Reading the interface between a minibinder and a rubrerythrin domain protein

Target sequence: MNVFDFAMKMETDAETYYKKLAEQSQVEGIKNIFLDLAADEKKHHEMFQTLKDRTGNTAMEESAALENARNAFSRMLEQKPSADQLQGDLEAYRHAMKMEAEGARVYEKALAEETDPEVKTLLERIIKEEQKHFNIVENVYNFANAPNEHLAWAEFSNLEEFRNFGRDVGA

Starting binder sequence: MTLKEQFLKDLRDLKAEHERIMRKLRKRLRKSKDEEEQRKIWRQIFDQTPSYFDGFTAIYADGREKLDAQRAEEDNQ

Backbone model:
């Protein structure tokens, strides 16, 4: 399996996993967050396919997932969902964070060995999206894993510190 | 201190230390203007995640073992 085939398989597995998490979620905001992440992974797969086939340009549009996640968490703050509504599969969220971290690590190694500027540019952008995905999933996990509603609510109610998603994207 | 109290204290201490480390790393990330340095900091952020989860797992396993031992002693009294 060549590097593009391996990357495309990783992105397909990630897309499938996020669709599964969305399907299992009981909170609409969290479901929509995971659907956005799945769409991003599909986009990554399409970009690697384009490079493999040499059939077009690989200009990748900026993901809206981080801004959409901020909006979803803001709405959840106003609705004050109960701990039962926020309960998700914590093991699955932990797996998702590991998946993002390992995916980024694989692409960082590929970036270090790559000489084609177009491939390097795509890898750099995808790594940054994986970092944003990690931040998003980390916040979902922390929100769902709080041992009491007060602690989880305190983190949720301080939405400005939620900026760890992108650290204001290079502030 | 009861087993429950010790368990909850250990979880709070683990979370506090993890949050302290992450705040420090993310502050460095925010101030960094060098992309290679930013990637190194992200590596540390990614590595902190399994360390935290390993600590979490260890506290649960220890708490479970001690609770089982306590219940076995109570059954023998």
């Amino acid at each position: 399996m060549n590097v593009f085939d391996f990357a495309m398989k990783m992105e397909t597995d990630a897309e499938t996993y996020y669709k599964k998490l969305a399907e299992q979620s009981q909170v609409e905001g969290i479901k929509n967050i995971f659907l956005d992440l799945a769409a991003d992974e599909k986009k990554h797969h399409e970009m690697f396919q384009t490079l493999k086939d040499r059939t077009g340009n690989t200009a990748m549009e900026e993901s809206a997932a981080l801004e959409n996640a901020r909006n979803a968490f803001s709405r959840m703050l106003e609705q004050k969902p109960s701990a039962d509504q926020l309960q998700g599969d914590l093991e699955a969220y932990r797996h998702a964070m590991k998946m993002e971290a390992e995916g980024a690590r694989v692409y960082e190694k590929a970036l270090a060995e790559e000489t084609d500027p177009e491939v390097k540019t795509l890898l750099e952008r995808i790594i940054k999206e994986e970092q944003k995905h990690f931040n998003i999933v980390e916040n979902v996990y922390n929100f769902a894993n709080a041992p009491n509603e007060h602690l989880a609510w305190a983190e949720f109610s301080n939405l400005e510190e939620f900026r760890n998603f992108g650290r204001d994207v290079g502030a | 201190m009861t087993l429950k109290e010790q368990f909850l204290k250990d979880l709070r201490d683990l979370k506090a230390e993890h949050e302290r480390i992450m705040r420090k790393l993310r502050k460095r990330l925010r101030k960094s203007k060098d992309e290679e340095e930013q990637r190194k900091i992200w590596r540390q952020i990614f590595d902190q995640t399994p360390s935290y989860f390993d600590g979490f797992t260890a506290i649960y396993a220890d708490g479970r073992e001690k609770l089982d031992a306590q219940r076995a002693e109570e059954d023998n009294q």

The target is a rubrerythrin diiron-binding domain-containing protein from Desulfuromonadales, and the binder is a helical minibinder of 77 residues. The site is mostly helical, with a nonpolar patch (Met97, Ala101, Ala104, Phe134, Tyr141) among charged residues such as Arg94, Arg105, Glu108 and Glu138. At the start, the binder's second helix lays Ile45, Phe46, Thr49 and Phe53 along that patch. All structures and binding effects here are computational predictions, with no experimental measurement behind them.

Trial 1 is D47E/T49I, and predicted affinity decreases relative to the start. On the binder's second helix, Asp47 originally forms a salt bridge with target Arg105, while Thr49 rests against target Met97 and Phe134. The variant cannot be placed on the target with confidence, so its contacts are unknown. A longer acid or a bulkier branched side chain might fit poorly, but neither can be singled out. The starting design stays.

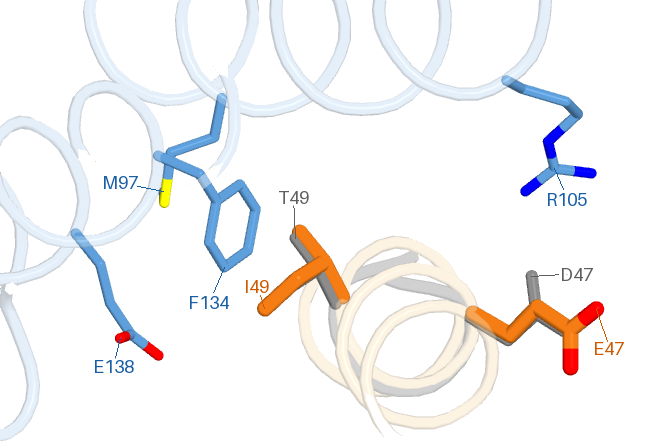
D47E/T49I laid onto the earlier design's pose, with old side chains in gray, new ones in orange, and target Met97, Arg105, Phe134 and Glu138 in blue. These views use one predicted model apiece and draw its polar contacts as dashes; a bond that most other predictions lack is treated as absent in the text.

Trial 2 applies T57D, and binding is predicted to go up. Thr57, farther along the binder's second helix, has no steady partner, whereas Asp57 forms a salt bridge with target Arg94. Binder Arg64 also gains contact with target Phe156. The likely benefit is that a negative charge now complements a positive one beside the nonpolar patch. T57D is carried forward.

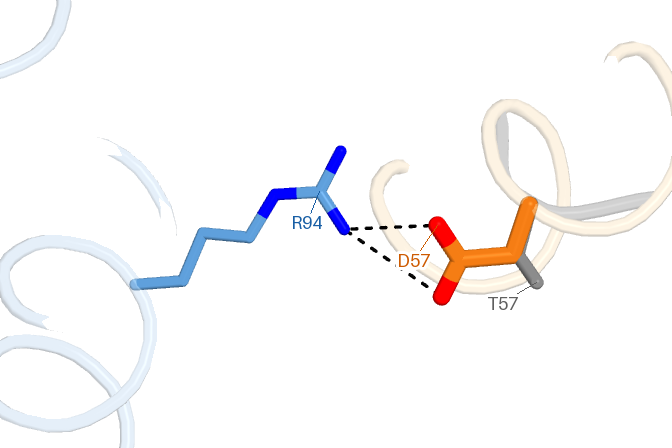
T57D beside target Arg94, with the old binder laid onto the new pose.

With D68K in trial 3, the modelled binder appears to hold the target about as tightly as the best design so far. Neither aspartate nor lysine at this position, late in the second helix, makes a lasting contact with the target, which probably explains why even a charge reversal matters so little. The mutation is not kept.

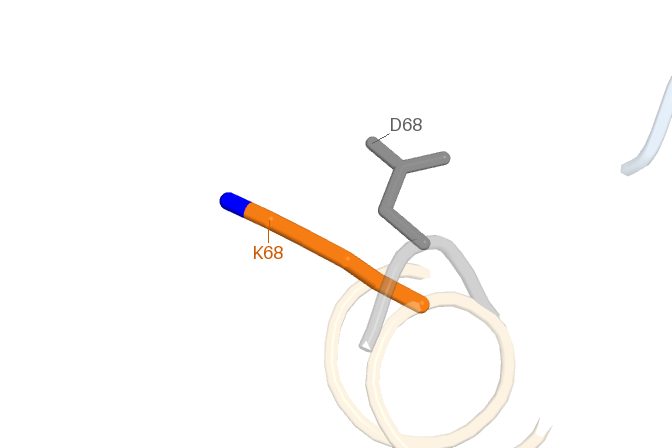
D68K, with no target residue close enough to be drawn.

Trial 4 is L11I/K15N, which on this prediction would make binding weaker. On the binder's first helix, Leu11 grazes target Ala152, and Lys15 lies against target Glu149 and forms a salt bridge with it. Neither replacement keeps a steady contact, and binder Arg64 also loses target Phe156. Losing the charge pair is a plausible cause, since asparagine is short and neutral, but the two mutations are not tested separately. Both are dropped.

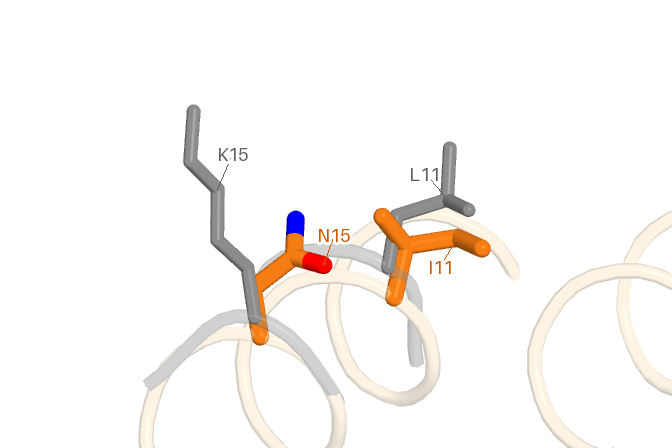
L11I/K15N, with the old binder laid onto the new pose and no target residue near enough to be drawn.

In trial 5, the F53E/F56W variant's predicted affinity sinks far below the best design so far. Binder Phe53 nestles among target Arg94, Met97, Lys98 and Tyr141. Glu53 still touches Arg94 and forms a salt bridge with Lys98, but gives up Met97 and Tyr141. Binder Phe56 only brushes target Arg94 and Asn145, and Trp56 finds no stable partner. Elsewhere, binder Thr49 loses target Phe134, and binder Asp57 loses its salt bridge. A new charge pair apparently cannot make up for all this, though either mutation may contribute. Neither is kept.

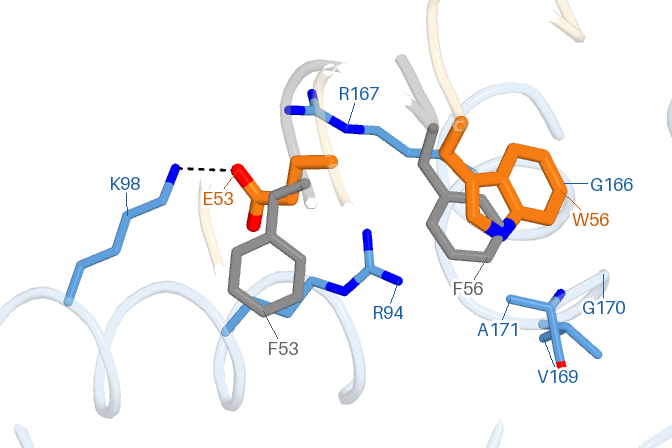
F53E/F56W with target Arg94, Lys98 and residues near the target's C-terminus, including Arg167 and Val169.

Given F53Y in trial 6, the model would expect diminished binding. The binder's Tyr53 retains contact with target Arg94, Met97 and Tyr141, but not Lys98. Since the only addition is a hydroxyl, this spot seems to prefer a plain nonpolar ring, perhaps because the hydroxyl crowds its neighbours or is costly to pull out of water. Phe53 stays.

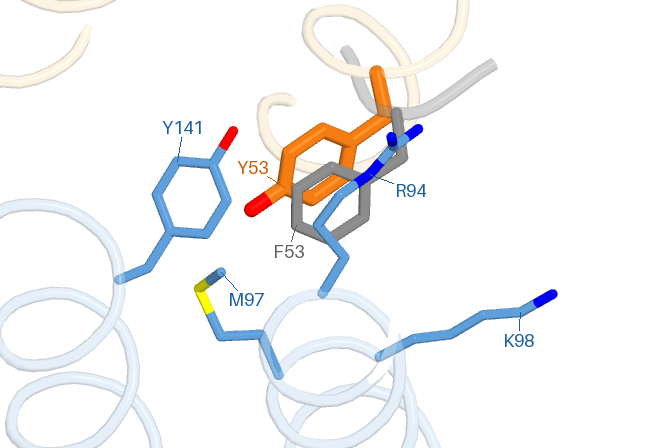
F53Y among target Arg94, Met97, Lys98 and Tyr141.

Following F46Y/D75A in trial 7, computed affinity increases over the best design so far. Binder Phe46 sits against target Ala101, Ala104, Gln131 and Phe134, and Tyr46 keeps all of these except Gln131. Binder position 75, near the end of the second helix, has no steady target contact before or after. The contacts do not explain the gain, and although position 46 is the one at the interface, it cannot be credited alone. Both mutations are carried forward.

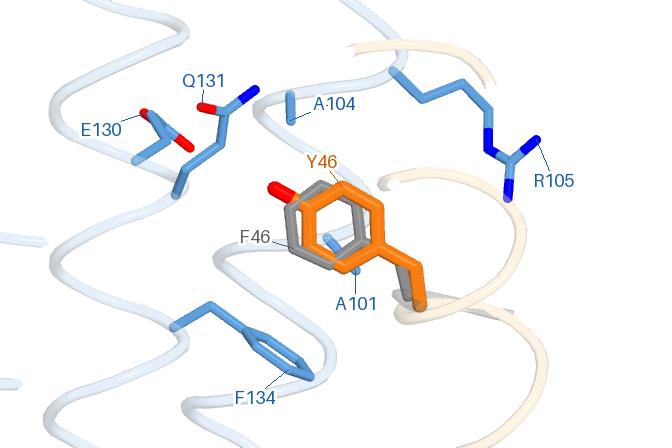
F46Y with target Ala101, Ala104, Arg105, Glu130, Gln131 and Phe134.

Trial 8 applies R26Y, and binding is expected to go down. From the binder's first helix, Arg26 hydrogen bonds to target Asn135 and forms a salt bridge with target Glu138. Tyr26 manages only a hydrogen bond to Glu138. The pose also shifts, bringing binder Ile45 against target Phe134 and ending the packing of binder Arg43 against target Arg105. A neutral, rigid ring is probably a poor substitute for a flexible cation next to this acid. Arg26 stays.

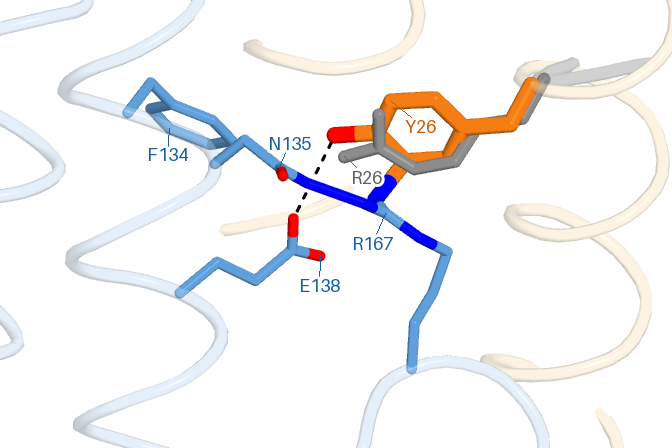
R26Y with target Phe134, Asn135, Glu138 and Arg167.

In trial 9, the I45T/Y46T variant's modelled affinity falls far below the best design so far. Binder Ile45 only skims target Phe134, and Thr45 has no steady contact. Thr46 still reaches target Ala101 and Phe134 and hydrogen bonds to target Arg105, but loses Ala104. As the binder shifts, its Trp42 meets that alanine, while the hydrogen bonds from binder Arg26 to target Asn135 and from Trp42 to target Gln131 disappear. Small polar side chains probably leave the nonpolar patch poorly covered. Both mutations are dropped.

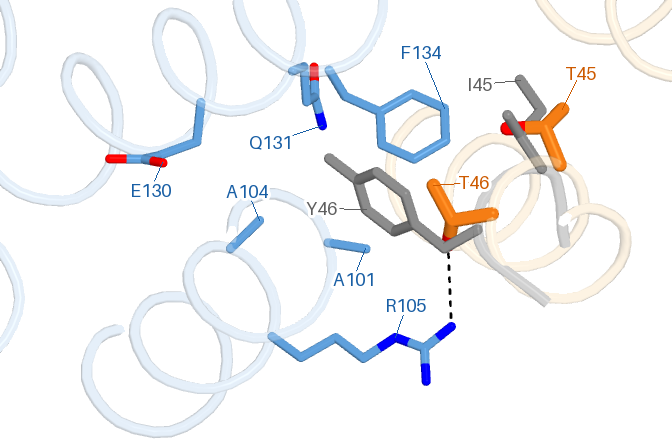
I45T/Y46T with target Ala101, Ala104, Arg105, Glu130, Gln131 and Phe134.

Trial 10 is P50D/F56Q, which on this prediction would make binding stronger. Binder Pro50 has no steady partner, but Asp50 forms a salt bridge with target Arg105. Gln56 replaces the glancing contacts of Phe56 with hydrogen bonds to target Arg94 and Tyr141. Nearby, binder Ile45 settles against target Phe134, and binder Phe53 gains contact with target Lys98 and a backbone hydrogen bond to Arg94. Binder Arg43 no longer lies against the like-charged Arg105.

Both new side chains suit the target's arginines, and removing a proline may also help the second helix, since proline cannot donate a backbone hydrogen bond. Their shares cannot be separated, and both are carried forward.

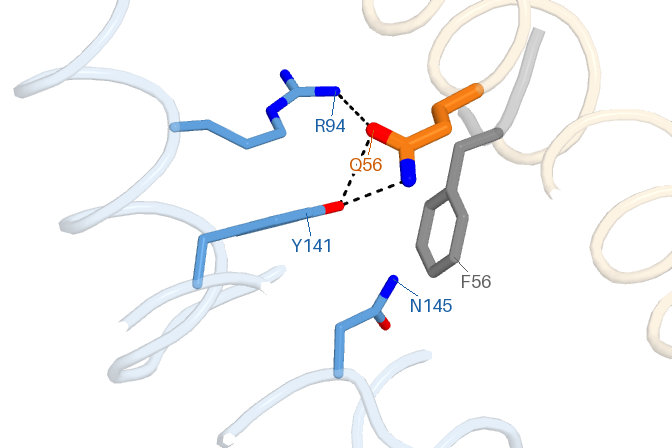
F56Q with target Arg94, Tyr141 and Asn145.

With F7R/Y46A in trial 11, the binder is predicted to hold the target far less tightly. Phe7, on the binder's first helix, lies against target Trp153 and Phe156, while Arg7 engages neither. Binder Tyr46 covers target Ala101, Ala104 and Phe134 and has a backbone hydrogen bond to target Arg105, whereas Ala46 scarcely reaches Ala101. The pose shifts, and binder Trp42, Ile45 and Phe53 each lose an interaction. Stripping aromatic packing from separate patches probably accounts for the drop, in unknown proportions. Neither mutation is kept.

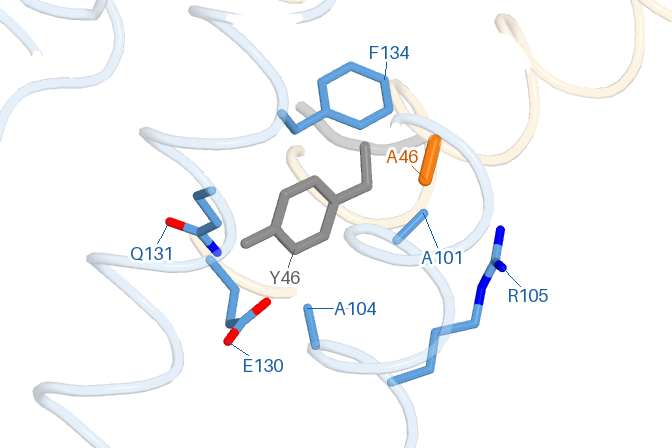
Y46A with target Ala101, Ala104, Arg105, Glu130, Gln131 and Phe134.

Given K4W/L8Y in trial 12, the model would expect essentially unaltered binding. Near the start of the binder's first helix, Trp4 leans on target Trp153 as Lys4 does. Leu8 touches target Glu149, but Tyr8 has no lasting contact. Larger rings seem to offer no net advantage here, and the best design so far is unchanged.

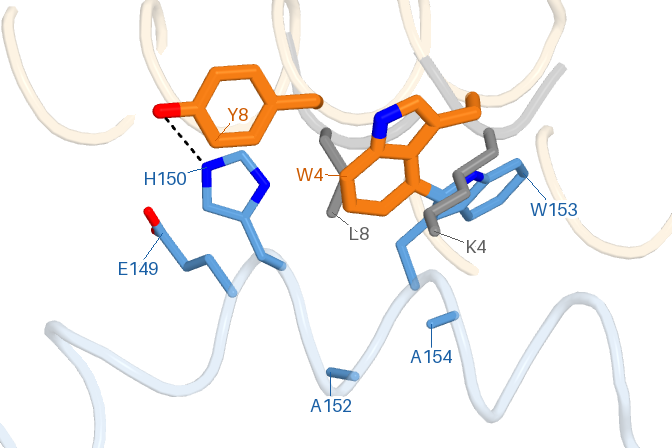
K4W/L8Y with target Glu149, His150, Ala152, Trp153 and Ala154.

Following I45M/D50E in trial 13, predicted affinity is roughly maintained. Binder Met45 loses the contact Ile45 makes with target Phe134, while Glu50 preserves the salt bridge from Asp50 to target Arg105. Unless opposite effects cancel, this suggests that position 50 accepts either acid and that the contact at 45 is a minor one. The pair is not adopted.

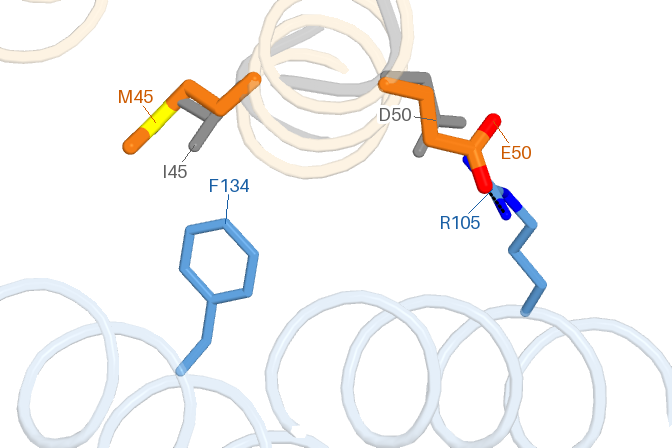
I45M/D50E with target Arg105 and Phe134.

Trial 14 applies K4L/L8F, and computed binding stays about flat. Binder Leu4 keeps the contact Lys4 has with target Trp153. Phe8 reaches target His150 and Trp153 as well as Glu149, the partner of Leu8, and binder Tyr60 picks up target Ala152. Extra contact does not automatically improve a prediction, and the contacts do not show why it fails to here. Neither mutation is kept.

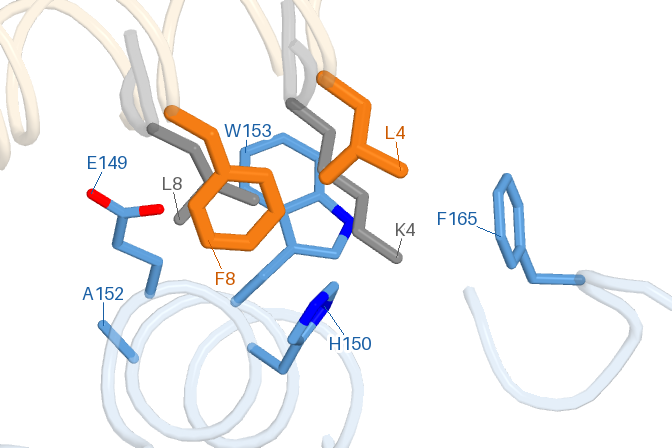
K4L/L8F with target Glu149, His150, Ala152, Trp153 and Phe165.

Trial 15 repeats D68K on the best design so far, and the modelled binder appears to bind about as tightly. Once again, neither Asp68 nor Lys68 has a steady partner on the target, so the intervening mutations do not seem to have given this position a role. Asp68 stays.

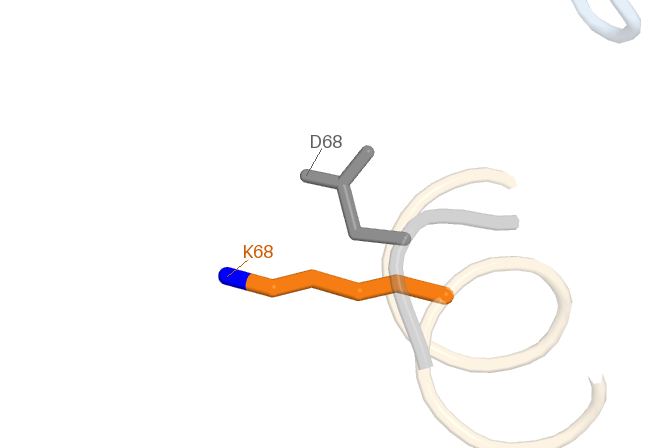
D68K, with no target residue within drawing distance.

The overall best is the design from trial 10, which carries F46Y/P50D/F56Q/T57D/D75A. It is predicted to bind far better than the start, and its interface is modelled with confidence.

Final binder sequence: MTLKEQFLKDLRDLKAEHERIMRKLRKRLRKSKDEEEQRKIWRQIYDQTDSYFDGQDAIYADGREKLDAQRAEEANQ

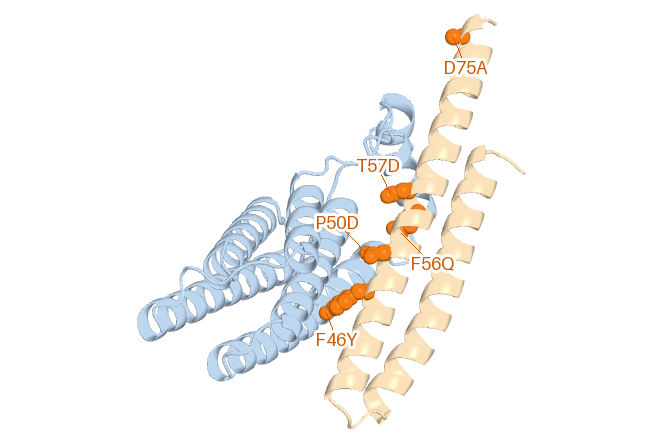
The whole final complex, with the target in pale blue, the binder in pale orange, and side chains that differ from the start as orange spheres.

For this target, the predictions favor aromatic side chains at the centre of the binder's second helix. Position 46 suits a large ring over target Ala101, Ala104 and Phe134, with tyrosine in the best design. Position 53, against target Met97 and Tyr141, prefers phenylalanine even to tyrosine. On the first helix, binder Phe7 covers a separate aromatic patch at target Trp153 and Phe156.

Around these rings, the predictions favor complementary charges and hydrogen bonds. Binder Asp57 and Gln56 meet target Arg94, acids at binder positions 47 and 50 meet target Arg105, and binder Arg26 meets target Asn135 and Glu138. Of these, Asp57 and Arg26 have the cleanest support, because each is tested by a single mutation. The binder pairs Leu11 with Lys15 and Asp47 with Thr49 also fare better than the replacements tried.

The main thing to avoid is trading the rings at binder positions 7, 46 and 53 for small or charged residues. Every large predicted loss includes such a swap, although always alongside another mutation. Adding hydrophobic bulk at binder positions 4 and 8, or reversing the charge at 68, appears tolerated but brings no predicted gain.